A minibinder against a bacterial HepT-like domain

The binder covered a helical surface of a bacterial HepT-like domain-containing protein. Glutamates and an aspartate lined one side of this surface, a shallow nonpolar patch lay beside them, and basic residues stood around the rim. The binder, 67 residues long, met it with its first and third helices and a loop.

Target sequence: MNLKDLCEEIAIEVELLESVIKEISLLRNDLTEREPTVREKTAAGAFLAQFYGGIENIMKRISLFHSVPMPTGDNWHADLFRRFCQPPYKTLPLLFDEQLAIDMAPFRKFRHVVYHGYGFELDWDRMKEGLAKNDDVFNRFKHKLNEYLNGLEK

Starting binder sequence: MTAREARKEIRSILRALAEALENNVPLSDEQIEAIEKALDKIEKASPDAENNVAFLRFLLARVIEQQ

Backbone model:
């Protein structure tokens, strides 16, 4: 995979993420003064999981570009995330500084819980916090992502 | 269908659905069917696309509901 392909694939994932964030914003606005229905809570869980899923897809594409194979074992999702934290693994970029890594942890948990079919056990207070912070976390991630991509083009 | 072709199709579907929602423009039954078939094809061709296809199916449902 060359640089042009990497940039195109990341742009597609970012477009999807921006659309997920728009849906999160709409749902958050609908719920400012009331409790969610079961369907709304289910949608919130799905969106929060899809948000992390898109970021994870970006990490997979970057790993492929650097010829770094996916982690193996039962904890491979967490291992993949850690490879982009301080200190980064091999040639991979630092995408998650200490604070951003901390702020990403709830979103990794949403993905894990939903992926294993336990979405109905998600705590609304945790989900509500995620819906409120999602936009800020994404903007901070995009900043690091763009720094990385710009560095490759130079 | 290659993984690259699937991702380009995903982008095309996303843009069509987003435009329909943003402008309150209905999709014909033929357009809806074409998108449904495309999503099925993408999901079969690219297991990594499952997350994206699920989201696009949600958006399609929203477009249908607004009509």
């Amino acid at each position: 995979m060359n640089l042009k392909d990497l940039c195109e694939e990341i742009a597609i994932e970012v477009e999807l993420l921006e659309s997920v964030i728009k849906e999160i914003s709409l749902l958050r606005n609908d719920l400012t003064e009331r409790e969610p229905t079961v369907r709304e809570k289910t949608a919130a869980g799905a969106f929060l999981a899809q948000f992390y899923g898109g970021i994870e897809n970006i990490m997979k594409r970057i790993s492929l570009f650097h010829s770094v194979p996916m982690p193996t074992g039962d904890n491979w999702h967490a291992d993949l995330f850690r490879r982009f934290c301080q200190p980064p693994y091999k040639t991979l970029p630092l995408l998650f500084d200490e604070q951003l890594a901390i702020d990403m942890a709830p979103f990794r948990k949403f993905r894990h819980v939903v992926y294993h079919g336990y979405g109905f056990e998600l705590d609304w207070d945790r989900m509500k916090e995620g819906l409120a912070k999602n936009d800020d976390v994404f903007n901070r991630f995009k900043h690091k992502l763009n720094e990385y991509l710009n560095g490759l083009e130079k | 269908m290659t993984a690259r072709e699937a991702r380009k199709e995903i982008r095309s579907i996303l843009r069509a659905l987003a435009e329909a929602l943003e402008n309150n423009v209905p999709l014909s039954d033929e357009q809806i069917e074409a998108i449904e078939k495309a999503l099925d094809k993408i999901e079969k061709a690219s297991p990594d696309a499952e997350n994206n296809v699920a989201f696009l199916r949600f958006l399609l449902a929203r477009v249908i509901e607004q009509q």

All structures and binding effects described here were computational predictions, not measurements. Each variant was made from the working design, the best so far, and compared with it. Edits always refer to binder residues.

1. The predicted result of K8L with R62Q was a loss in affinity. Binder Lys8 had formed a salt bridge with target Glu8, whereas leucine only grazed Glu8 and Ile12. Binder Arg62 had lain against target Glu23 and paired with its charge, but glutamine found no lasting partner. The bridge from binder Arg4 to target Asp5 also disappeared. Removing positive charges opposite carboxylates was a plausible cause, although the edits could not be judged separately. The starting sequence remained the working design.

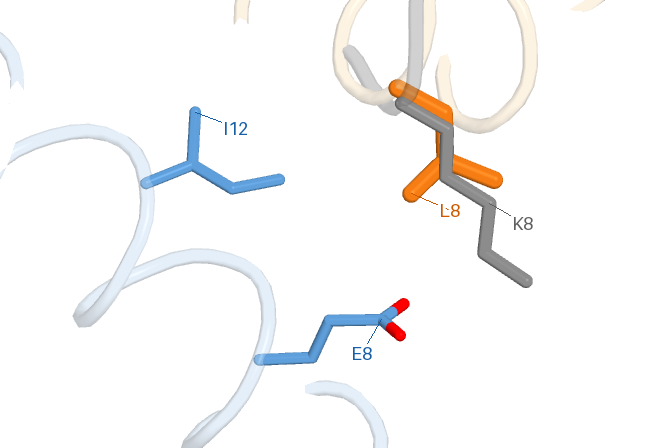
K8L beside target Glu8 and Ile12, with the old side chain in gray, the new one in orange and target residues in blue. Throughout, dashed lines are the polar contacts of just the one model drawn; a bond that most other predictions lack is treated as absent in the text.

2. The F55L and L59Q edits seemed to hurt predicted binding, and were dropped. On the binder's third helix, Phe55 had spread across target Ser19, Val20, Glu23, Phe47 and Gln50; the smaller leucine reached only Val20. Gln59 replaced leucine's packing against target Glu23 with hydrogen bonds to Ser19 and Glu23, while binder Asn51 lost its hold on target Gln50. The new polar contacts apparently did not repay these losses.

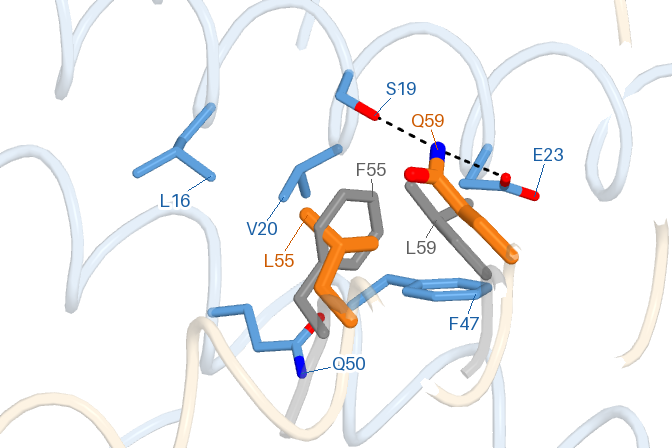
F55L and L59Q with target Leu16, Ser19, Val20, Glu23, Phe47 and Gln50.

3. For the R62H variant, predicted affinity declined sharply, and arginine was retained. The binder could not be placed reliably, so the histidine's contacts were unknown. Histidine is shorter than arginine and mostly uncharged at neutral pH, which would make it a poor partner for target Glu23.

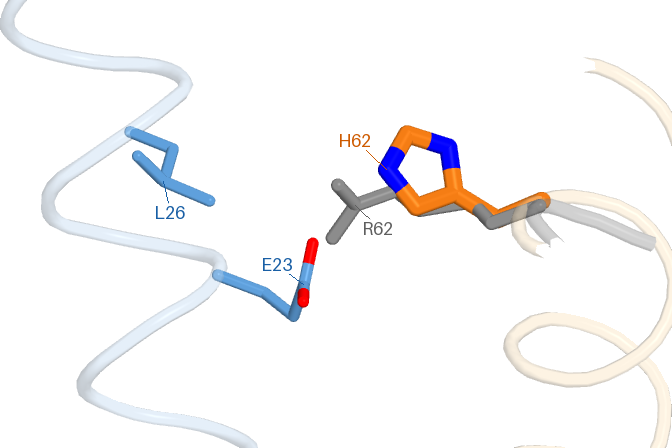
R62H laid onto the earlier design's pose, near target Glu23 and Leu26.

4. The prediction for L14F was a large loss in affinity, and the edit was discarded. Leu14, on the binder's first helix, had rested against target Glu15 and Leu16. With phenylalanine, no trustworthy arrangement of the complex emerged. A rigid ring may have been too bulky for the space between the helices.

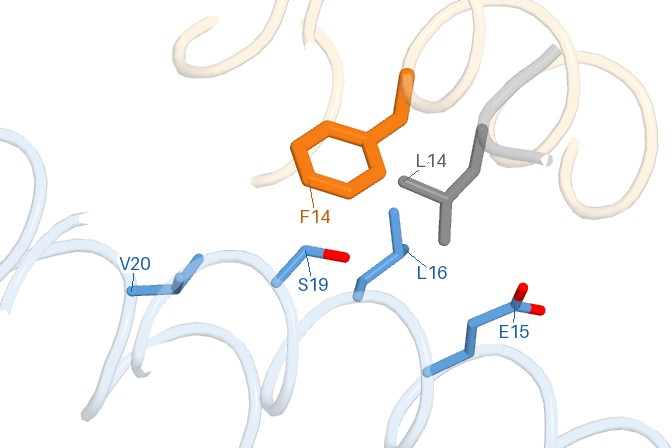
L14F with target Glu15, Leu16, Ser19 and Val20.

5. The K8E and N51D edits appeared to weaken modelled binding, and neither was kept. The charge reversal at binder position 8 abolished the bridge to target Glu8 and left a carboxylate near an acidic surface. Binder Asn51 had packed against target Gln50 and hydrogen-bonded to its backbone; aspartate instead formed a salt bridge with target Arg111. Either lost interaction could have outweighed the new one.

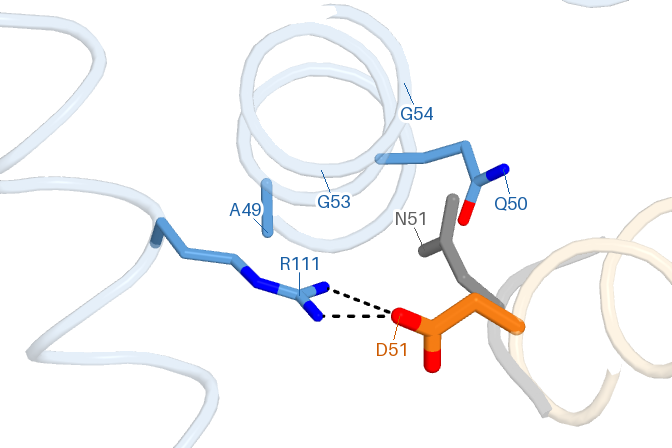
N51D among target Gln50, Gly53, Gly54 and Arg111.

6. For the R15F variant, computed affinity fell steeply, so the working design stood. Binder Arg15 had formed a salt bridge with target Glu15, which phenylalanine could not do. The variant's position on the target was too uncertain to interpret, but the result suggested that this site needed charge more than nonpolar bulk.

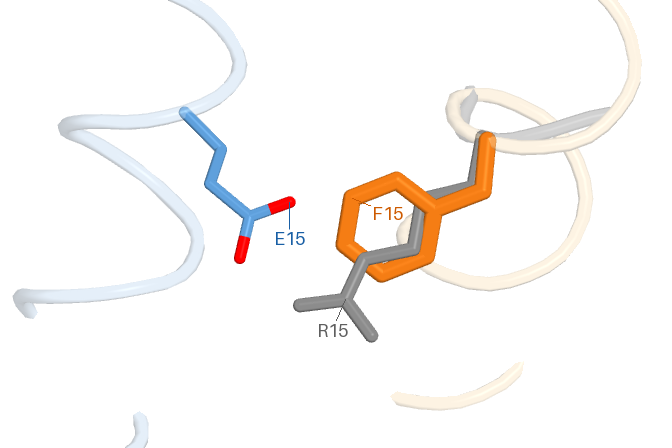
R15F laid onto the earlier design's pose, opposite target Glu15.

7. K8W with R11F gave a large predicted loss in affinity and was set aside. Binder Lys8 and Arg11 had paired with target Glu8 and Glu15 respectively, and Arg11 had also lain across Ile12 and Glu15. The variant bound in a different pose, with Trp8 against target Glu15 and Leu16, and Phe11 against Leu16, Ser19, Val20 and Glu23. The rings may have drawn the helix toward less polar ground once the charges that positioned it were gone.

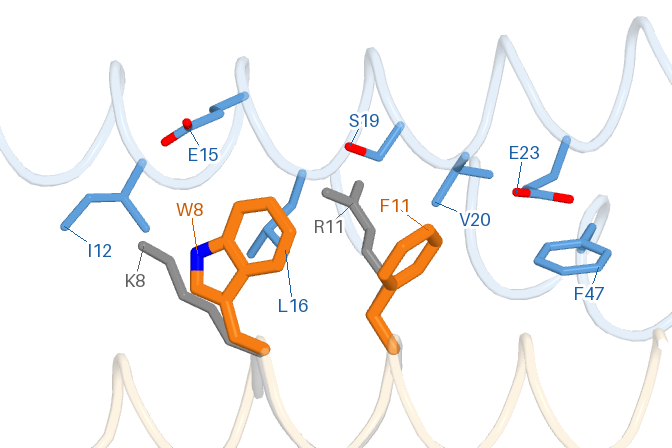
R11F and K8W, with the old binder laid onto the new pose, near target Glu15, Leu16, Ser19, Val20 and Glu23.

8. The L59I edit seemed to hurt predicted binding badly, and leucine stayed. Isoleucine still packed against target Glu23, but binder Asn51 lost both its packing and its backbone hydrogen bond with target Gln50. Isoleucine branches close to the backbone and may have disturbed the seating of the third helix, though the contacts did not fully explain so large an effect.

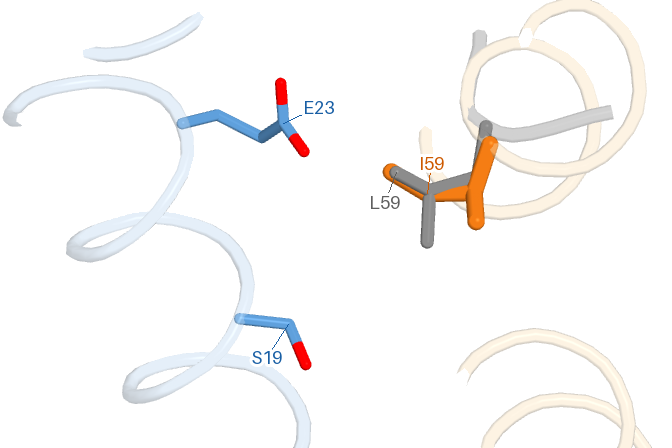
L59I beside target Ser19 and Glu23.

9. For the K8R and I10V variant, predicted affinity improved, and it became the working design. Binder Arg8 preserved the salt bridge with target Glu8, and the smaller Val10 still touched target Leu16. Elsewhere, binder Arg4 gained packing against target Asp5, and binder Asn51 against target Gly53. These conservative edits may have let the helices settle more closely, but neither could be credited alone.

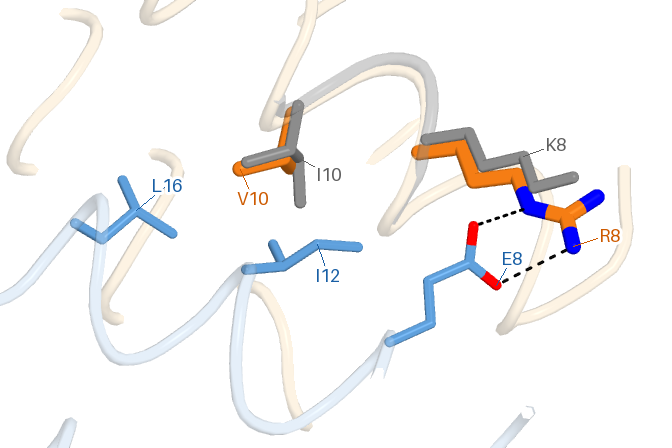
K8R and I10V with target Glu8, Ile12 and Leu16.

10. The computed result of R8M with E65V was a large loss in affinity, and both were rejected. Methionine, long but uncharged, merely brushed target Glu8 where arginine had formed a salt bridge. Binder Glu65 had been in marginal contact with target Arg39, and valine made no persistent contact. Binder Arg4 also stopped packing against target Asp5. The missing charge at position 8 was a likely contributor, although valine's poor fit to helices could also have mattered.

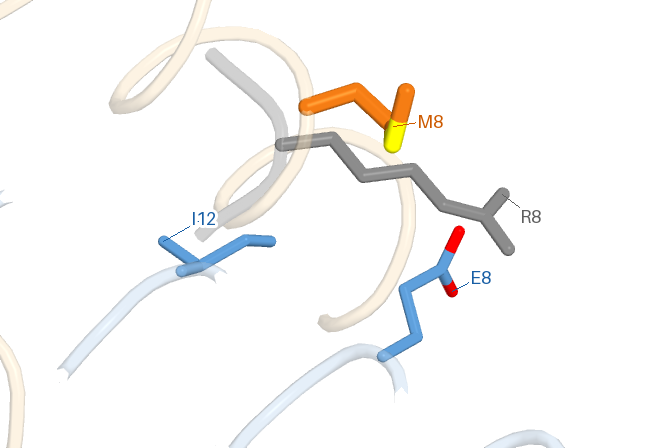
R8M near target Glu8 and Ile12.

11. The F55I and R62L edits appeared to reduce predicted affinity and were not adopted. Binder Ile55 touched target Leu16, Val20 and Gln50 but lacked the ring's reach to Ser19, Glu23 and Phe47. Binder Leu62 packed against target Glu23 without pairing with its charge. New contacts formed from binder Leu21, Ala54 and Leu56 to target Glu23, Gln50 and Leu16 respectively. However, binder Arg8 lost its bridge to target Glu8, and binder Asn52 its hydrogen bond to target Glu13. The rearranged interface was apparently a poorer fit.

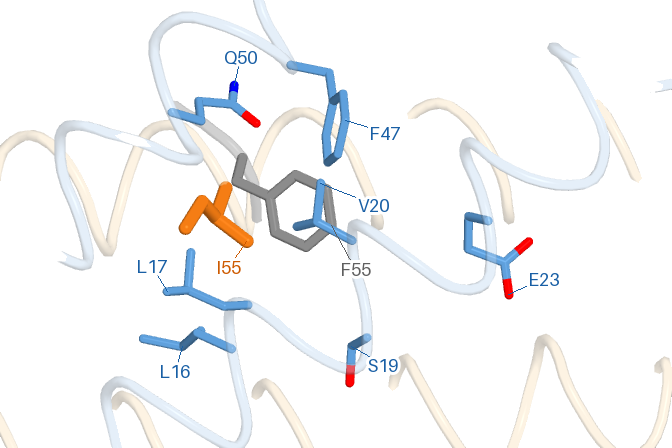
F55I with target Leu16, Val20, Phe47 and Gln50.

12. For the R11K variant, modelled affinity dropped steeply, and arginine was kept. Lysine preserved the salt bridge to target Glu15 but not the packing against Ile12, and the binder shifted. Binder Asn51, Asn52 and Phe58 gained contacts with target Arg111, Asn57 and Ala46 respectively, while binder Leu14 left target Glu15 and binder Asp48 lost a bridge to target Lys60. Charge alone therefore seemed insufficient here; arginine's longer reach and flat guanidinium group may have helped fix the pose.

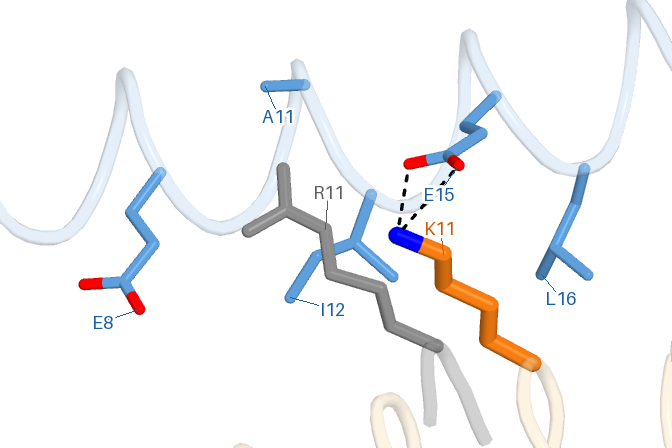
R11K with target Glu8, Ile12, Glu15 and Leu16.

13. The prediction for F58M was a gain in affinity, and the edit entered the working design. Binder Phe58 had lain against target Glu23 and Phe47. Methionine kept Phe47 and exchanged the acidic neighbor for Ala43 and Ala46. Binder Arg62 also gained packing against target Glu23, although binder Arg4 lost its packing against target Asp5. A flexible nonpolar chain probably followed this shallow patch better than a rigid ring.

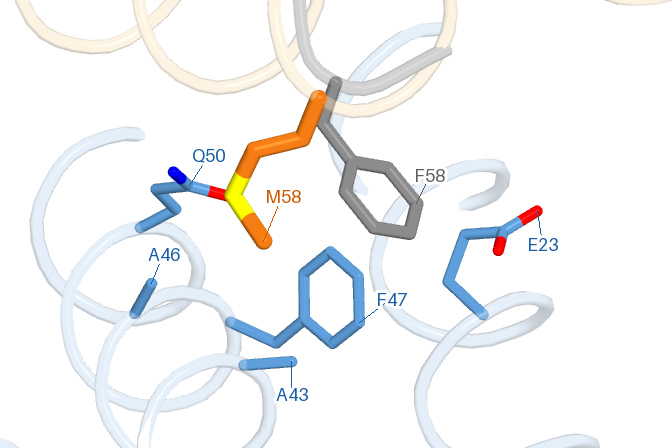
F58M with target Glu23, Ala43, Ala46 and Phe47.

14. The R4K and A54S edits seemed to do little to predicted binding, so the working design was unchanged. Lysine maintained the salt bridge from binder position 4 to target Asp5. Binder Ser54 hydrogen-bonded to target Gln50, which alanine had only skimmed, and binder Glu65 formed a bridge with target Arg39. Such polar contacts may yield little because their partners must first give up contacts with water.

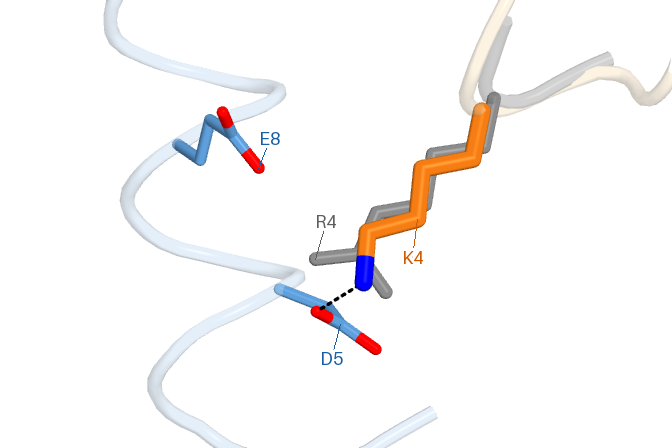
R4K near target Asp5 and Glu8.

15. For the N52Y variant, predicted affinity declined markedly, and asparagine remained. Like binder Asn52, tyrosine hydrogen-bonded to target Glu13 and packed against Leu16, and it added packing against Glu13. Binder Glu22 also gained a bridge to target Lys22. However, the neighboring binder Asn51 lost its contacts with target Gln50 and Gly53. The large ring may have propped this end of the third helix away from the target.

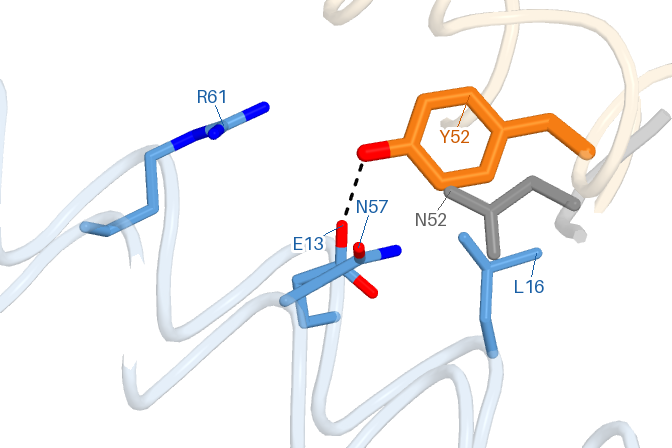
N52Y with target Glu13, Leu16, Asn57 and Arg61.

16. A18R with S46D gave a predicted gain in affinity, and both were carried forward. Binder Ala18 had made no sustained contact. Arginine reached target Glu23 to form a salt bridge and packed against target Lys22, despite their like charges. Binder Glu22 also paired with that lysine, perhaps easing the repulsion. Binder Arg4 and Arg8 gained packing against their acidic partners, while Arg62 lost some. Position 46, in a binder loop, had no stable target contact before or after. Arg18 was thus the more evident explanation, but an indirect contribution from Asp46 remained possible.

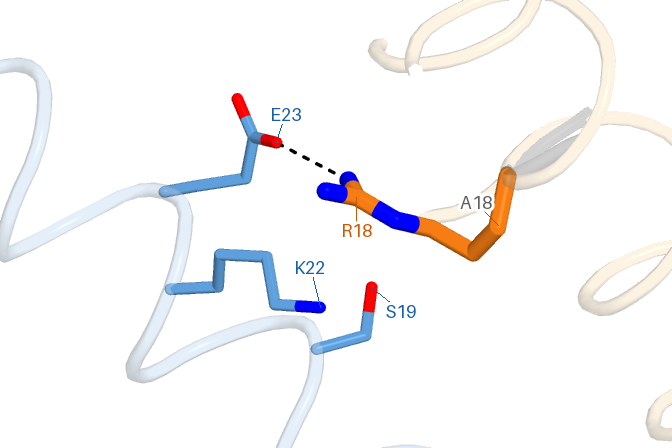
A18R with target Ser19, Lys22 and Glu23.

17. The R18E and L59K edits appeared to leave computed affinity about the same, and were not taken up. Binder Glu18 gave up the bridge to target Glu23 and paired with target Lys22 instead, removing the like-charge contact. Binder Lys59 formed a bridge to Glu23, against which leucine had only packed. Both new residues hydrogen-bonded to target Ser19. The edits may have compensated for each other, offering an alternative arrangement of charges.

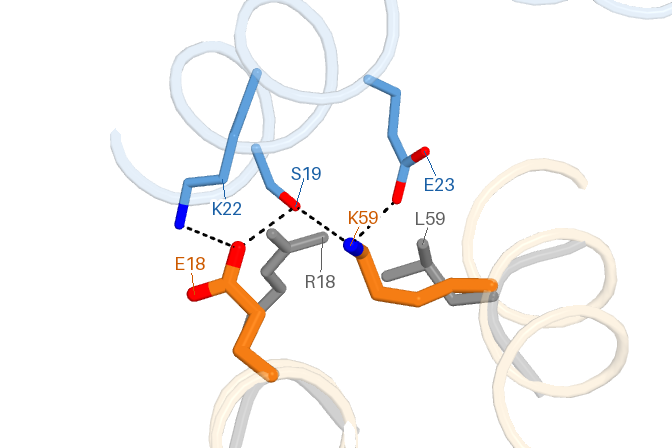
R18E and L59K with target Ser19, Lys22 and Glu23.

18. For the L56A and E65P variant, predicted affinity declined, and the working design was retained. Alanine was too short to keep binder Leu56's contact with target Leu16. Proline removed binder Glu65's bridge to target Arg39 and may have distorted the end of the helix. Binder Val10 also lost target Leu16, and binder Leu14 lost target Glu15 and Ser19. The packing between the helices seemed to have loosened, though the share of each edit was unknown.

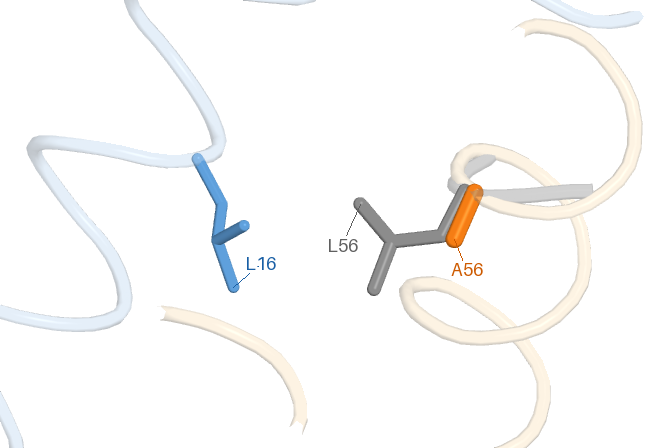
L56A beside target Leu16.

The best design overall was variant 16, which carried K8R, I10V, A18R, S46D and F58M. It was predicted to bind far better than the starting design, and its interface was modelled with confidence.

Final binder sequence: MTAREARREVRSILRALREALENNVPLSDEQIEAIEKALDKIEKADPDAENNVAFLRMLLARVIEQQ

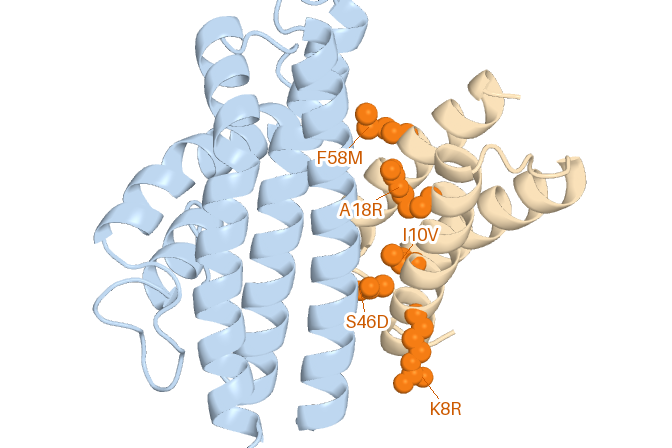
The whole final complex, with the target in pale blue, the binder in pale orange and side chains that differ from the start as orange spheres.

Taken together, the predictions favored positive side chains along the target's acidic edge. Binder positions 4, 7, 8, 11 and 15 faced target Asp5, Glu8, Glu9 and Glu15, while positions 18 and 62 met Glu23. Arginine was preferred at 11, 15 and 62 over every replacement tried. Lysine appeared acceptable at 4, as did glutamate at 18 when accompanied by lysine at 59. Binder Glu22, Asp48 and Glu65 complemented the target's basic rim at Lys22, Lys60, Arg61 and Arg39.

In the center, the predictions favored closely fitted nonpolar residues: binder Val10, Leu14 and Leu56 around target Leu16, the broad ring of Phe55 across Val20 and Phe47, and flexible Met58 against Ala43, Ala46 and Phe47. Compact amides at binder positions 51 and 52 supplied hydrogen bonds to the target's Gln50 backbone and Glu13. The support was firmest at positions 11, 14, 15, 52, 58, 59 and 62, where single edits were examined.

The predictions disfavored aromatic rings at binder positions 14, 15 and 52 and isoleucine at 59. With less certainty, since those edits came in pairs, they also argued against removing the positive charge at 8, placing a ring at 11, shrinking 55 or 56, and putting valine or proline at 65.